The target is the head decoration protein from Actinomycetes.

Target sequence: MTDISVVSTGYQVENRSWLISAHGTDPGTNPSVVLDLSKFTAGTHFPNGFIPSGIALGKVTATGLYGPYDNTATDGRETAAGHLFSTLGVRTGQTKVGGALVVHGFIRESKLPFTIDTAGKTDLKSSIIYS

Starting binder sequence: DSEYEEARRNARFMLEMVDEALAELERVNGDRELIRELRQLRRQAQREFDRAVNRRELERVFRNAMRIYMMIERAIAQ

The predicted pose of the binder on its target:
Amino acid sequence: MTDISVVSTGYQVENRSWLISAHGTDPGTNPSVVLDLSKFTAGTHFPNGFIPSGIALGKVTATGLYGPYDNTATDGRETAAGHLFSTLGVRTGQTKVGGALVVHGFIRESKLPFTIDTAGKTDLKSSIIYS
Amino acid sequence: DSEYEEARRNARFMLEMVDEALAELERVNGDRELIRELRQLRRQAQREFDRAVNRRELERVFRNAMRIYMMIERAIAQ
Repeated sequence: MTDISVVSTGYQVENRSWLISAHGTDPGTNPSVVLDLSKFTAGTHFPNGFIPSGIALGKVTATGLYGPYDNTATDGRETAAGHLFSTLGVRTGQTKVGGALVVHGFIRESKLPFTIDTAGKTDLKSSIIYS
Repeated sequence: DSEYEEARRNARFMLEMVDEALAELERVNGDRELIRELRQLRRQAQREFDRAVNRRELERVFRNAMRIYMMIERAIAQ
């Protein structure tokens, strides 16, 4: 569970309305991932100090770490690997944070914190249904 | 790259995350007893990592390291 940060002007409450249903959501069935925070942009991805659940992620091939899905990337993040399960707090200067990846399930696309394009949805269509 | 090697890299990364978080906790918090307890848990996680021989054991190390990390994050936020 992500802690509420005192550097924010309000509570950061988990909003997982984007996830209608996920197959195997307990800790033993969601892949564990480590995010490379150098691939994120603070003003875009965590302006309030939190990376929101539901952001689409891609794996950086060289390191095995995860960053935001970006169809224009060339480091492996151009392929969507799944969606972040829980909102994660990020401190200034932090380089990595651990999380869990939703790789199967039903997702309400209109509730995602960041849009995923057709190419990203195609990467995940065998395991995720978007509505 | 094998699923074992990936799990090993992930567990190592998460243990590094715990070390970074502990350093921050030490910088901003004077609770010596809490820090001592967290460092003991960190050392135990290192032993589990060193003896792990399969993917399942490495994923357990990852999850344990995540729990320690979250305890540290709560302490920093206070």

Every structure and effect described here is a model's prediction, and none has been checked by experiment.

## Round 1: Position 62

Is swapping Phe62 to Trp, in the binder's helix 3, an upgrade over the starting design for binding?

Prediction: No, it is a downgrade. Neither version has a reliably modelled position on the target, so contacts cannot explain why the larger ring fares worse. The starting design remains the baseline, the best design so far.

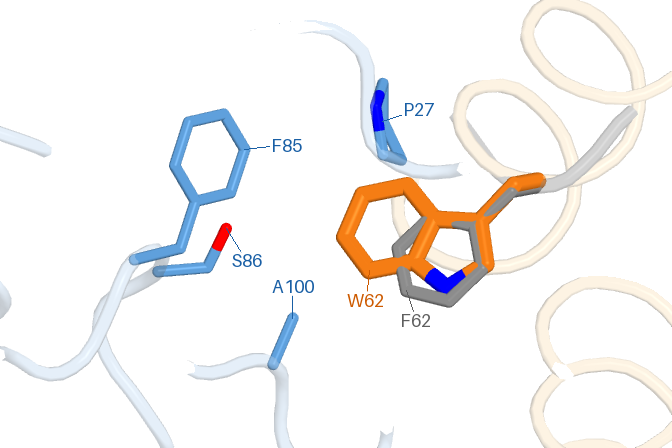
Phe62 to Trp near target Pro27, Phe85, Ser86 and Ala100, with the old binder laid onto the new pose, the old side chain gray, the new one orange and target residues blue. Here and below, any dashes link polar atoms that lie close in one sampled model; the discussion ignores those that don't recur across predictions.

## Round 2: Position 7

Does Ala7 to Gln, in helix 1, count as a gain, a loss or neutral for binding?

Prediction: A gain. Gln7 makes no lasting contact with the target, and the starting pose is too uncertain for comparison, so any benefit is probably indirect. The baseline now includes Gln7.

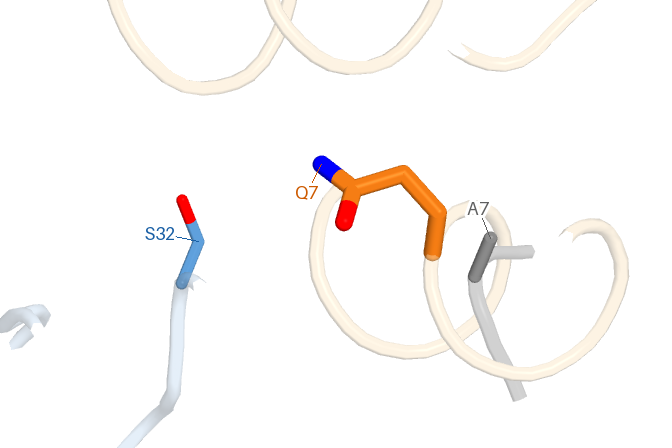
Ala7 to Gln, with target Ser32.

## Round 3: Position 24

With Glu24 to Gln in helix 1, would the binder lose grip on the target?

Prediction: Yes, its grip would loosen. Glu24 rests against the target's Arg91, whereas the Gln variant cannot be placed with confidence. The swap keeps the size but removes the negative charge, suggesting that attraction to this arginine helps position the binder. Glu24 stays.

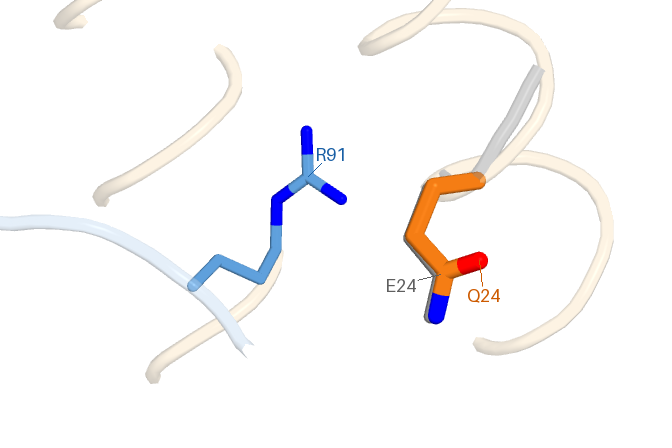
Glu24 to Gln beside target Arg91, with the variant laid onto the earlier design's pose.

## Round 4: Position 13

In what direction, if any, would Phe13 to Asp in helix 1 move binding?

Prediction: Sharply upward. Phe13 lies against the target's Val34, Leu65 and Lys96. Asp13 gives up Leu65 but keeps the others and forms a salt bridge with Lys96, replacing the one from binder Glu16. Binder Asn10 and Met17 now reach target Val34, while Met14 leaves both Val34 and Gly98.

A small acid plausibly suits this spot because it complements the lysine and lets the helix settle differently than a bulky ring does. Asp13 joins the baseline.

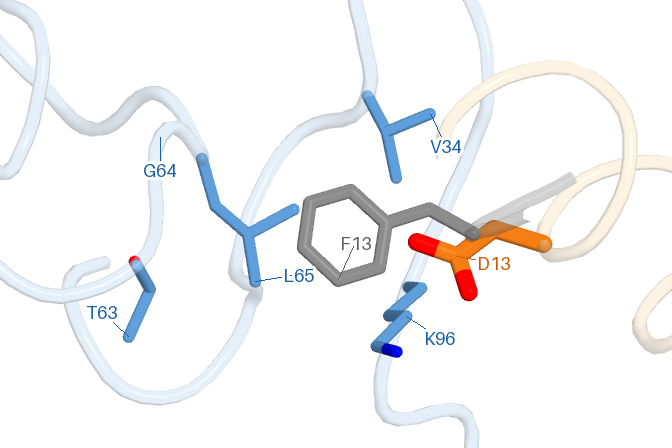
Phe13 to Asp, with target Val34, Leu65 and Lys96.

## Round 5: Position 59

If I introduce Glu59 to Arg in helix 3, does binding go down?

Prediction: Yes, it drops. Glu59 hydrogen-bonds to the target's Ser32, while the longer, positively charged Arg59 finds no stable partner. Losing that bond may be the cost on this baseline, which stays unchanged.

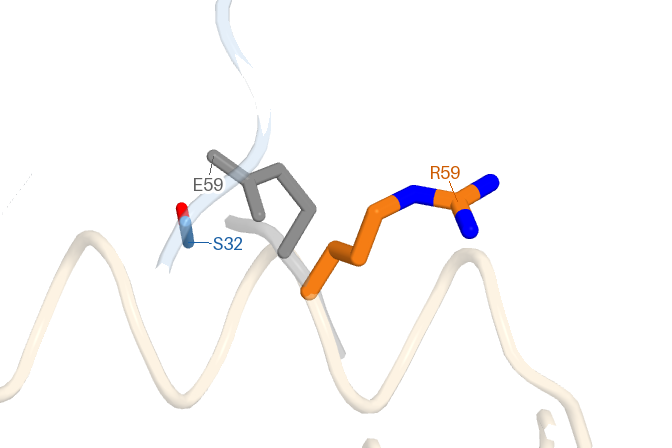
Glu59 to Arg, with target Ser32.

## Round 6: Positions 27 and 59

How does a variant with Arg27 to Lys in helix 1 and Glu59 to Arg bind compared with the baseline?

Prediction: It binds more weakly. Position 27 stays positive and has no persistent target contact with either residue. Arg59 again forfeits the hydrogen bond to target Ser32 and only grazes Gly28. The result resembles Arg59 alone, and neither swap is kept.

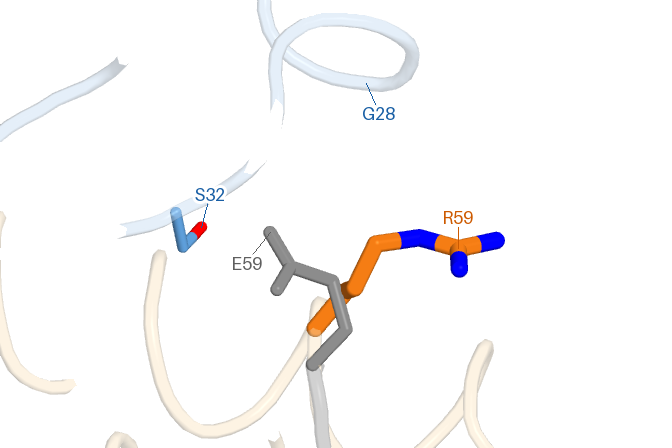
Glu59 to Arg, with target Gly28 and Ser32.

## Round 7: Positions 17 and 59

Is Met17 to Val in helix 1, together with Glu59 to Arg, an upgrade over the baseline for binding?

Prediction: Yes, it is an upgrade. Met17 touches the target's Val34, Lys96 and Val97; the shorter Val17 keeps Lys96 and Val97. Arg59 still lacks the bond to Ser32. Binder Asp13 shifts from target Lys96 to Leu65, and Glu16 takes back the salt bridge with Lys96. Binder Met14 regains target Gly98, while Asn10 comes off Val34.

Arg59 alone does worse on the same baseline, so Val17 appears to make the difference, perhaps because a compact hydrophobic side chain seats better on this strand. Both swaps enter the baseline.

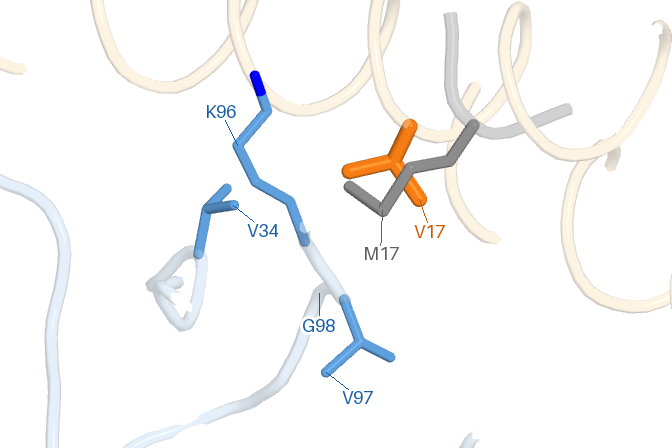
Met17 to Val, with target Val34, Lys96, Val97 and Gly98.

## Round 8: Positions 10 and 62

Is Asn10 to Ser in helix 1, combined with Phe62 to His, a gain, a loss or neutral for binding?

Prediction: A large loss. Asn10 hydrogen-bonds to the backbone of target Ser32, whereas Ser10 merely brushes Val34. Phe62 covers target Ser32, Val33 and Val34; the more polar His62 touches and hydrogen-bonds to Ser32 but leaves both valines.

Binder Met66 and Tyr69 pick up target Gly99 and Gly98, respectively, but Tyr69 loses its bond to Gln94, and binder Glu20 stops packing against Gln94 and Thr95. This round alone cannot assign blame, and both swaps are dropped.

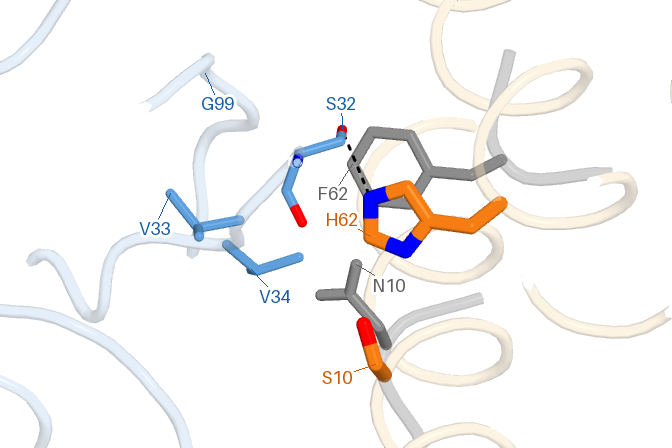
Phe62 to His and Asn10 to Ser, with target Ser32, Val33, Val34 and Gly99.

## Round 9: Position 10

With only Asn10 to Ser, would the binder lose grip?

Prediction: No, its grip stays about the same. Ser10 makes the same hydrogen bond to the backbone of target Ser32, so either small polar residue seems adequate. That points to His62, alone or in combination, as the problem in round 8. The baseline keeps Asn10.

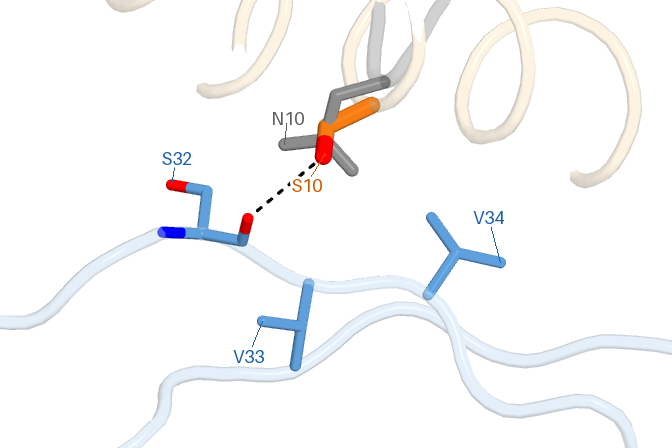
Asn10 to Ser, with target Ser32, Val33 and Val34.

## Round 10: Position 24

Which way, if any, would Glu24 to Asp move binding?

Prediction: Neither way; it stays roughly put. Glu24 leans on the target's Arg91, and Asp24 forms a salt bridge with it. Binder Asp13 also regains its bridge to target Lys96, without a net benefit. Taken with round 3, this suggests that charge matters more than length at position 24. Glu24 is retained.

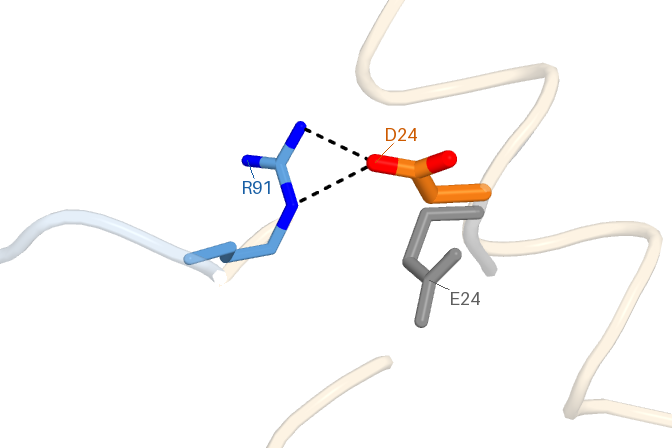
Glu24 to Asp, with target Arg91.

## Round 11: Position 20

If I introduce Glu20 to Ser in helix 1, does binding go down?

Prediction: Yes, it drops steeply. Glu20 nestles against Gln94 and Thr95 in a target loop, hydrogen-bonding to both the backbone and side chain of Thr95. Ser20, apparently too short, holds none of this. Binder Asp13 pairs with target Lys96 but leaves Leu65, and Phe62 loses target Val33. The baseline is unchanged.

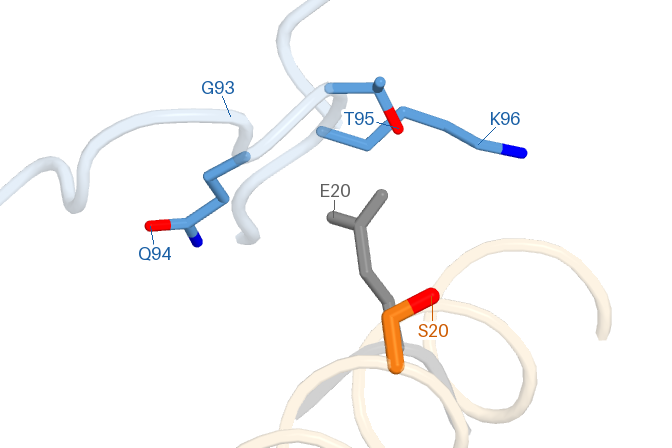
Glu20 to Ser, with target Gly93, Gln94, Thr95 and Lys96.

## Round 12: Position 20

How does the Glu20 to Phe variant bind compared with the baseline?

Prediction: It binds much more weakly. The ring lies against target Arg91, Gly93 and Gln94 but cannot reproduce the glutamate's hydrogen bonds to Thr95. Binder Asp13 leaves target Leu65 and takes over Lys96 from Glu16, Asn10 gains target Val34, and Phe62 loses Val33. Bulk seems a poor substitute for those bonds, and Glu20 stays.

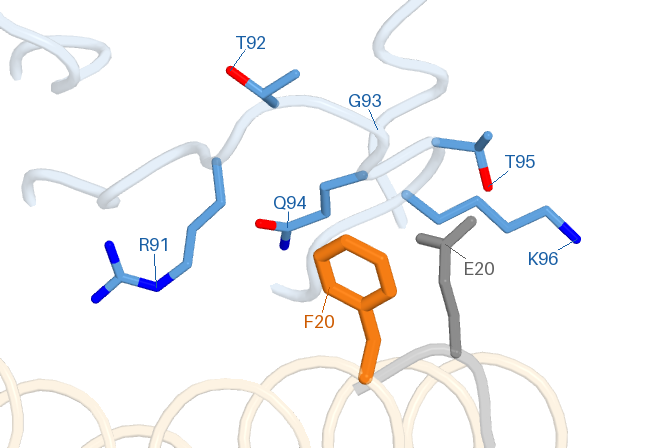
Glu20 to Phe, with target Arg91, Gly93, Gln94 and Thr95.

## Round 13: Position 76

Is Ile76 to Gln, in helix 3, an upgrade for binding?

Prediction: No, it is a major downgrade. Ile76 packs against the target's Arg91, which Gln76 scarcely reaches. Binder Glu73 also loses its packing there, and Phe62 slips off target Val33. An arginine has a nonpolar stem as well as a charged tip, and isoleucine probably supports that stem better than a polar amide does. Ile76 remains.

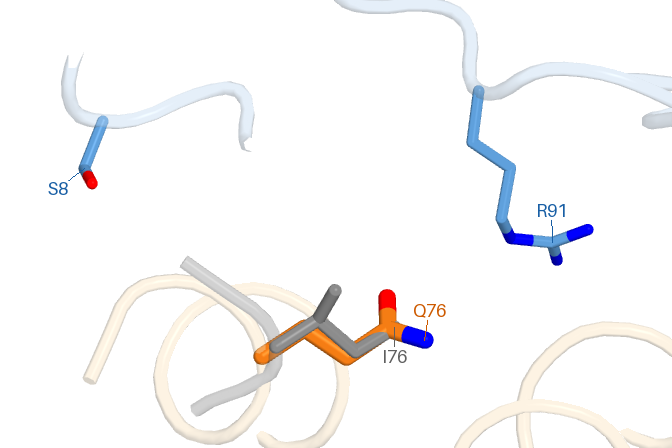
Ile76 to Gln, with target Ser8 and Arg91.

## Round 14: Position 2

Should Ser2 to His, at the start of helix 1, be labelled a gain, a loss or neutral for binding?

Prediction: Neutral. Neither residue engages the target, which likely explains why the change matters so little. The baseline keeps Ser2.

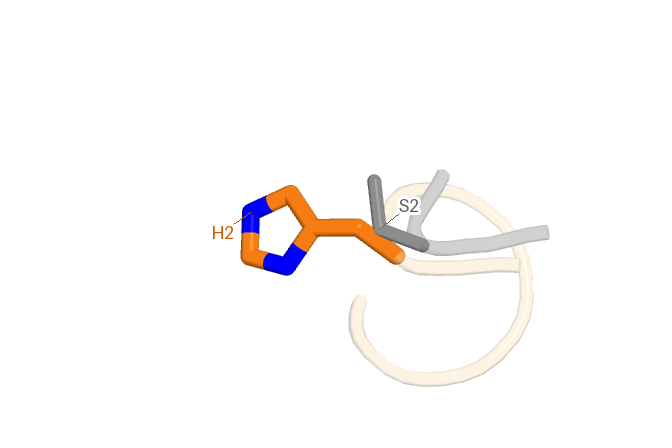
Ser2 to His, with no target residue near enough to draw.

## Round 15: Position 9

Would Arg9 to Ile, in helix 1, cost the binder its grip?

Prediction: No, its grip is essentially unchanged. Arg9 only skims the target's Thr63 and Gly64, and Ile9 skims Thr63. Such a marginal contact seems to need no positive charge and to gain nothing from a hydrophobic residue. Arg9 stays.

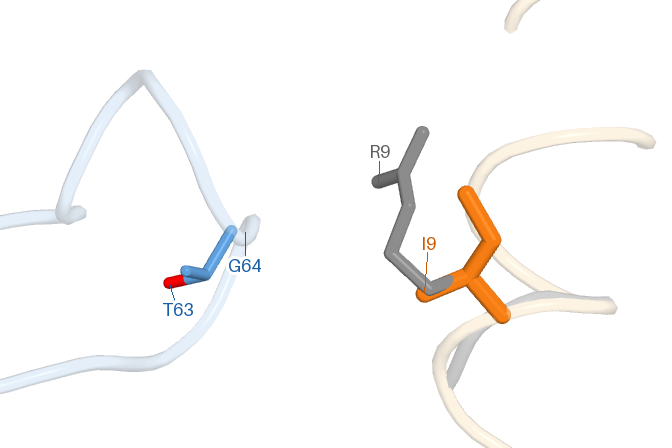
Arg9 to Ile, with target Thr63 and Gly64.

## Round 16: Positions 11 and 62

In what direction, if any, would Ala11 to Thr in helix 1, plus Phe62 to His, move binding?

Prediction: Far downward. Position 11 has no steady hold on the target either way. His62 retains target Ser32 but again abandons Val33 and Val34. Binder Asn10 loses its bond to the Ser32 backbone, and Glu20 trades its bonds to target Thr95 for a salt bridge with Arg91 and a hydrogen bond to Gln94. Binder Asp13 pairs with target Lys96.

Thr11 is not tested alone, but the echo of round 8 suggests that the valines need a hydrophobic partner. Neither swap is kept.

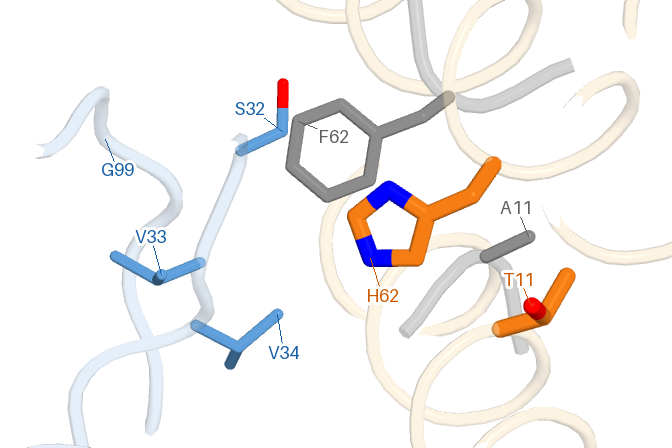
Phe62 to His and Ala11 to Thr, with target Ser32, Val33, Val34 and Gly99.

## Round 17: Position 20

If I introduce Glu20 to Leu, does binding go down?

Prediction: Yes, it falls a long way. Leu20 makes only glancing contact with target Thr95, and binder Val17 loses target Val97. Small, aromatic and aliphatic replacements all give up the hydrogen bonds to Thr95, suggesting that both the reach and the polar tip of glutamate matter. The baseline stands.

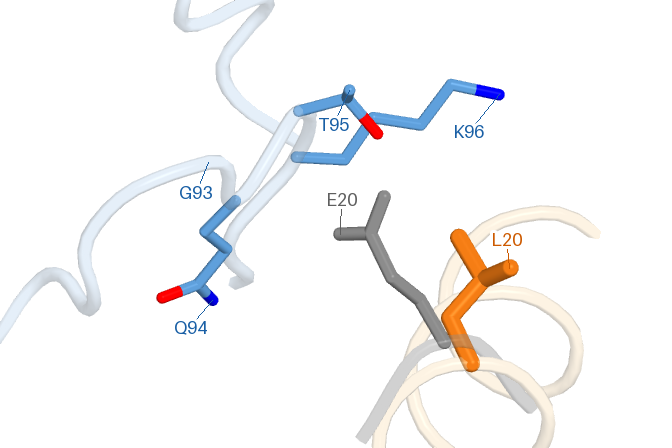
Glu20 to Leu, with target Gly93, Gln94, Thr95 and Lys96.

## Round 18: Position 9

How does the Arg9 to Gln variant bind relative to the baseline?

Prediction: It binds about as the baseline does. Where Arg9 brushes target Thr63 and Gly64, Gln9 brushes only Thr63. Charged, hydrophobic and neutral polar residues fare alike, as expected at the rim of an interface. Arg9 is retained.

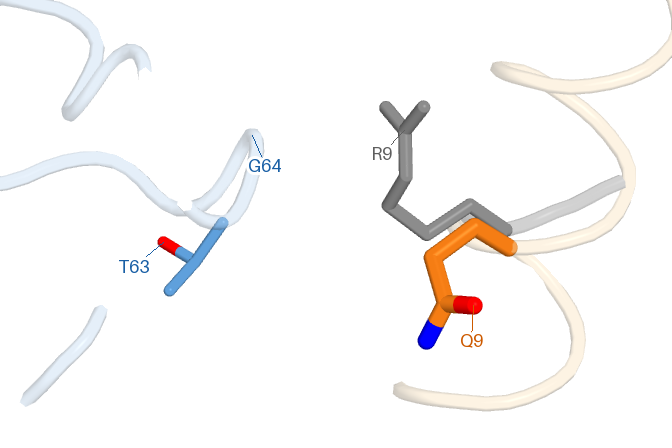
Arg9 to Gln, with target Thr63 and Gly64.

## Round 19: Positions 20 and 77

Is Glu20 to Ser, with Ala77 to Trp in helix 3, an upgrade for binding?

Prediction: No, it is a severe downgrade. Ser20 loses the hold on target Gln94 and Thr95 and just grazes Arg91. Trp77 reaches target Ser8, where Ala77 has no regular contact. Binder Asp13 bridges to target Lys96 but leaves Leu65, while binder Met14 and Val17 lose Gly98 and Val97, respectively. Ser20 alone is also very costly, so the added ring evidently cannot make up for it. Neither swap is kept.

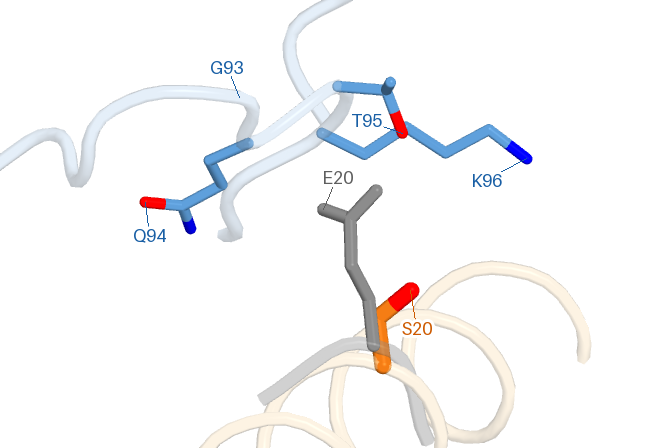
Glu20 to Ser, with target Gly93, Gln94, Thr95 and Lys96.

## What the target wants

The best design is the baseline from round 7, carrying Ala7 to Gln, Phe13 to Asp, Met17 to Val and Glu59 to Arg. It has a confidently modelled interface and is predicted to bind far better than the starting design.

Final binder sequence: DSEYEEQRRNARDMLEVVDEALAELERVNGDRELIRELRQLRRQAQREFDRAVNRRELRRVFRNAMRIYMMIERAIAQ

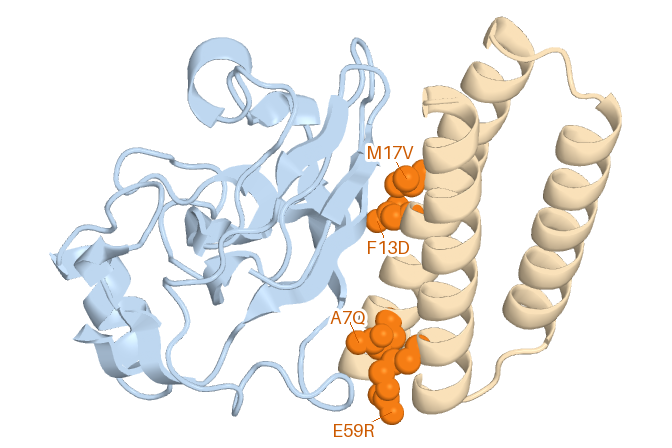
The final complex, with the target pale blue, the binder pale orange and side chains that differ from the start as orange spheres.

Along binder helix 1, the predictions favor Glu20 hydrogen-bonded to target Thr95, and an acid at position 24 facing Arg91. They prefer Asp to Phe at position 13, beside target Val34 and Leu65, and appear to favor compact Val17 against Lys96 and Val97. Position 10 accepts Asn or Ser for bonding to the target's Ser32 backbone. On helix 3, they favor hydrophobic side chains: Phe62 over target Ser32, Val33 and Val34, and Ile76 against Arg91.

Other modelled contacts are not tested by swaps. Binder Glu6, Glu16 and Glu73 form salt bridges with target Lys59, Lys96 and Arg91, respectively. Binder Met14 and Met66 rest on target Gly98, and Tyr69 bonds to Gln94 while lying against Val97.

Binder positions 2 and 9 look tolerant, and Arg59 shows no benefit of its own. The predictions argue against replacing Glu20 with a short or nonpolar residue, neutralizing position 24, or putting polar side chains at positions 62 and 76, even when a swap offers new contacts in exchange.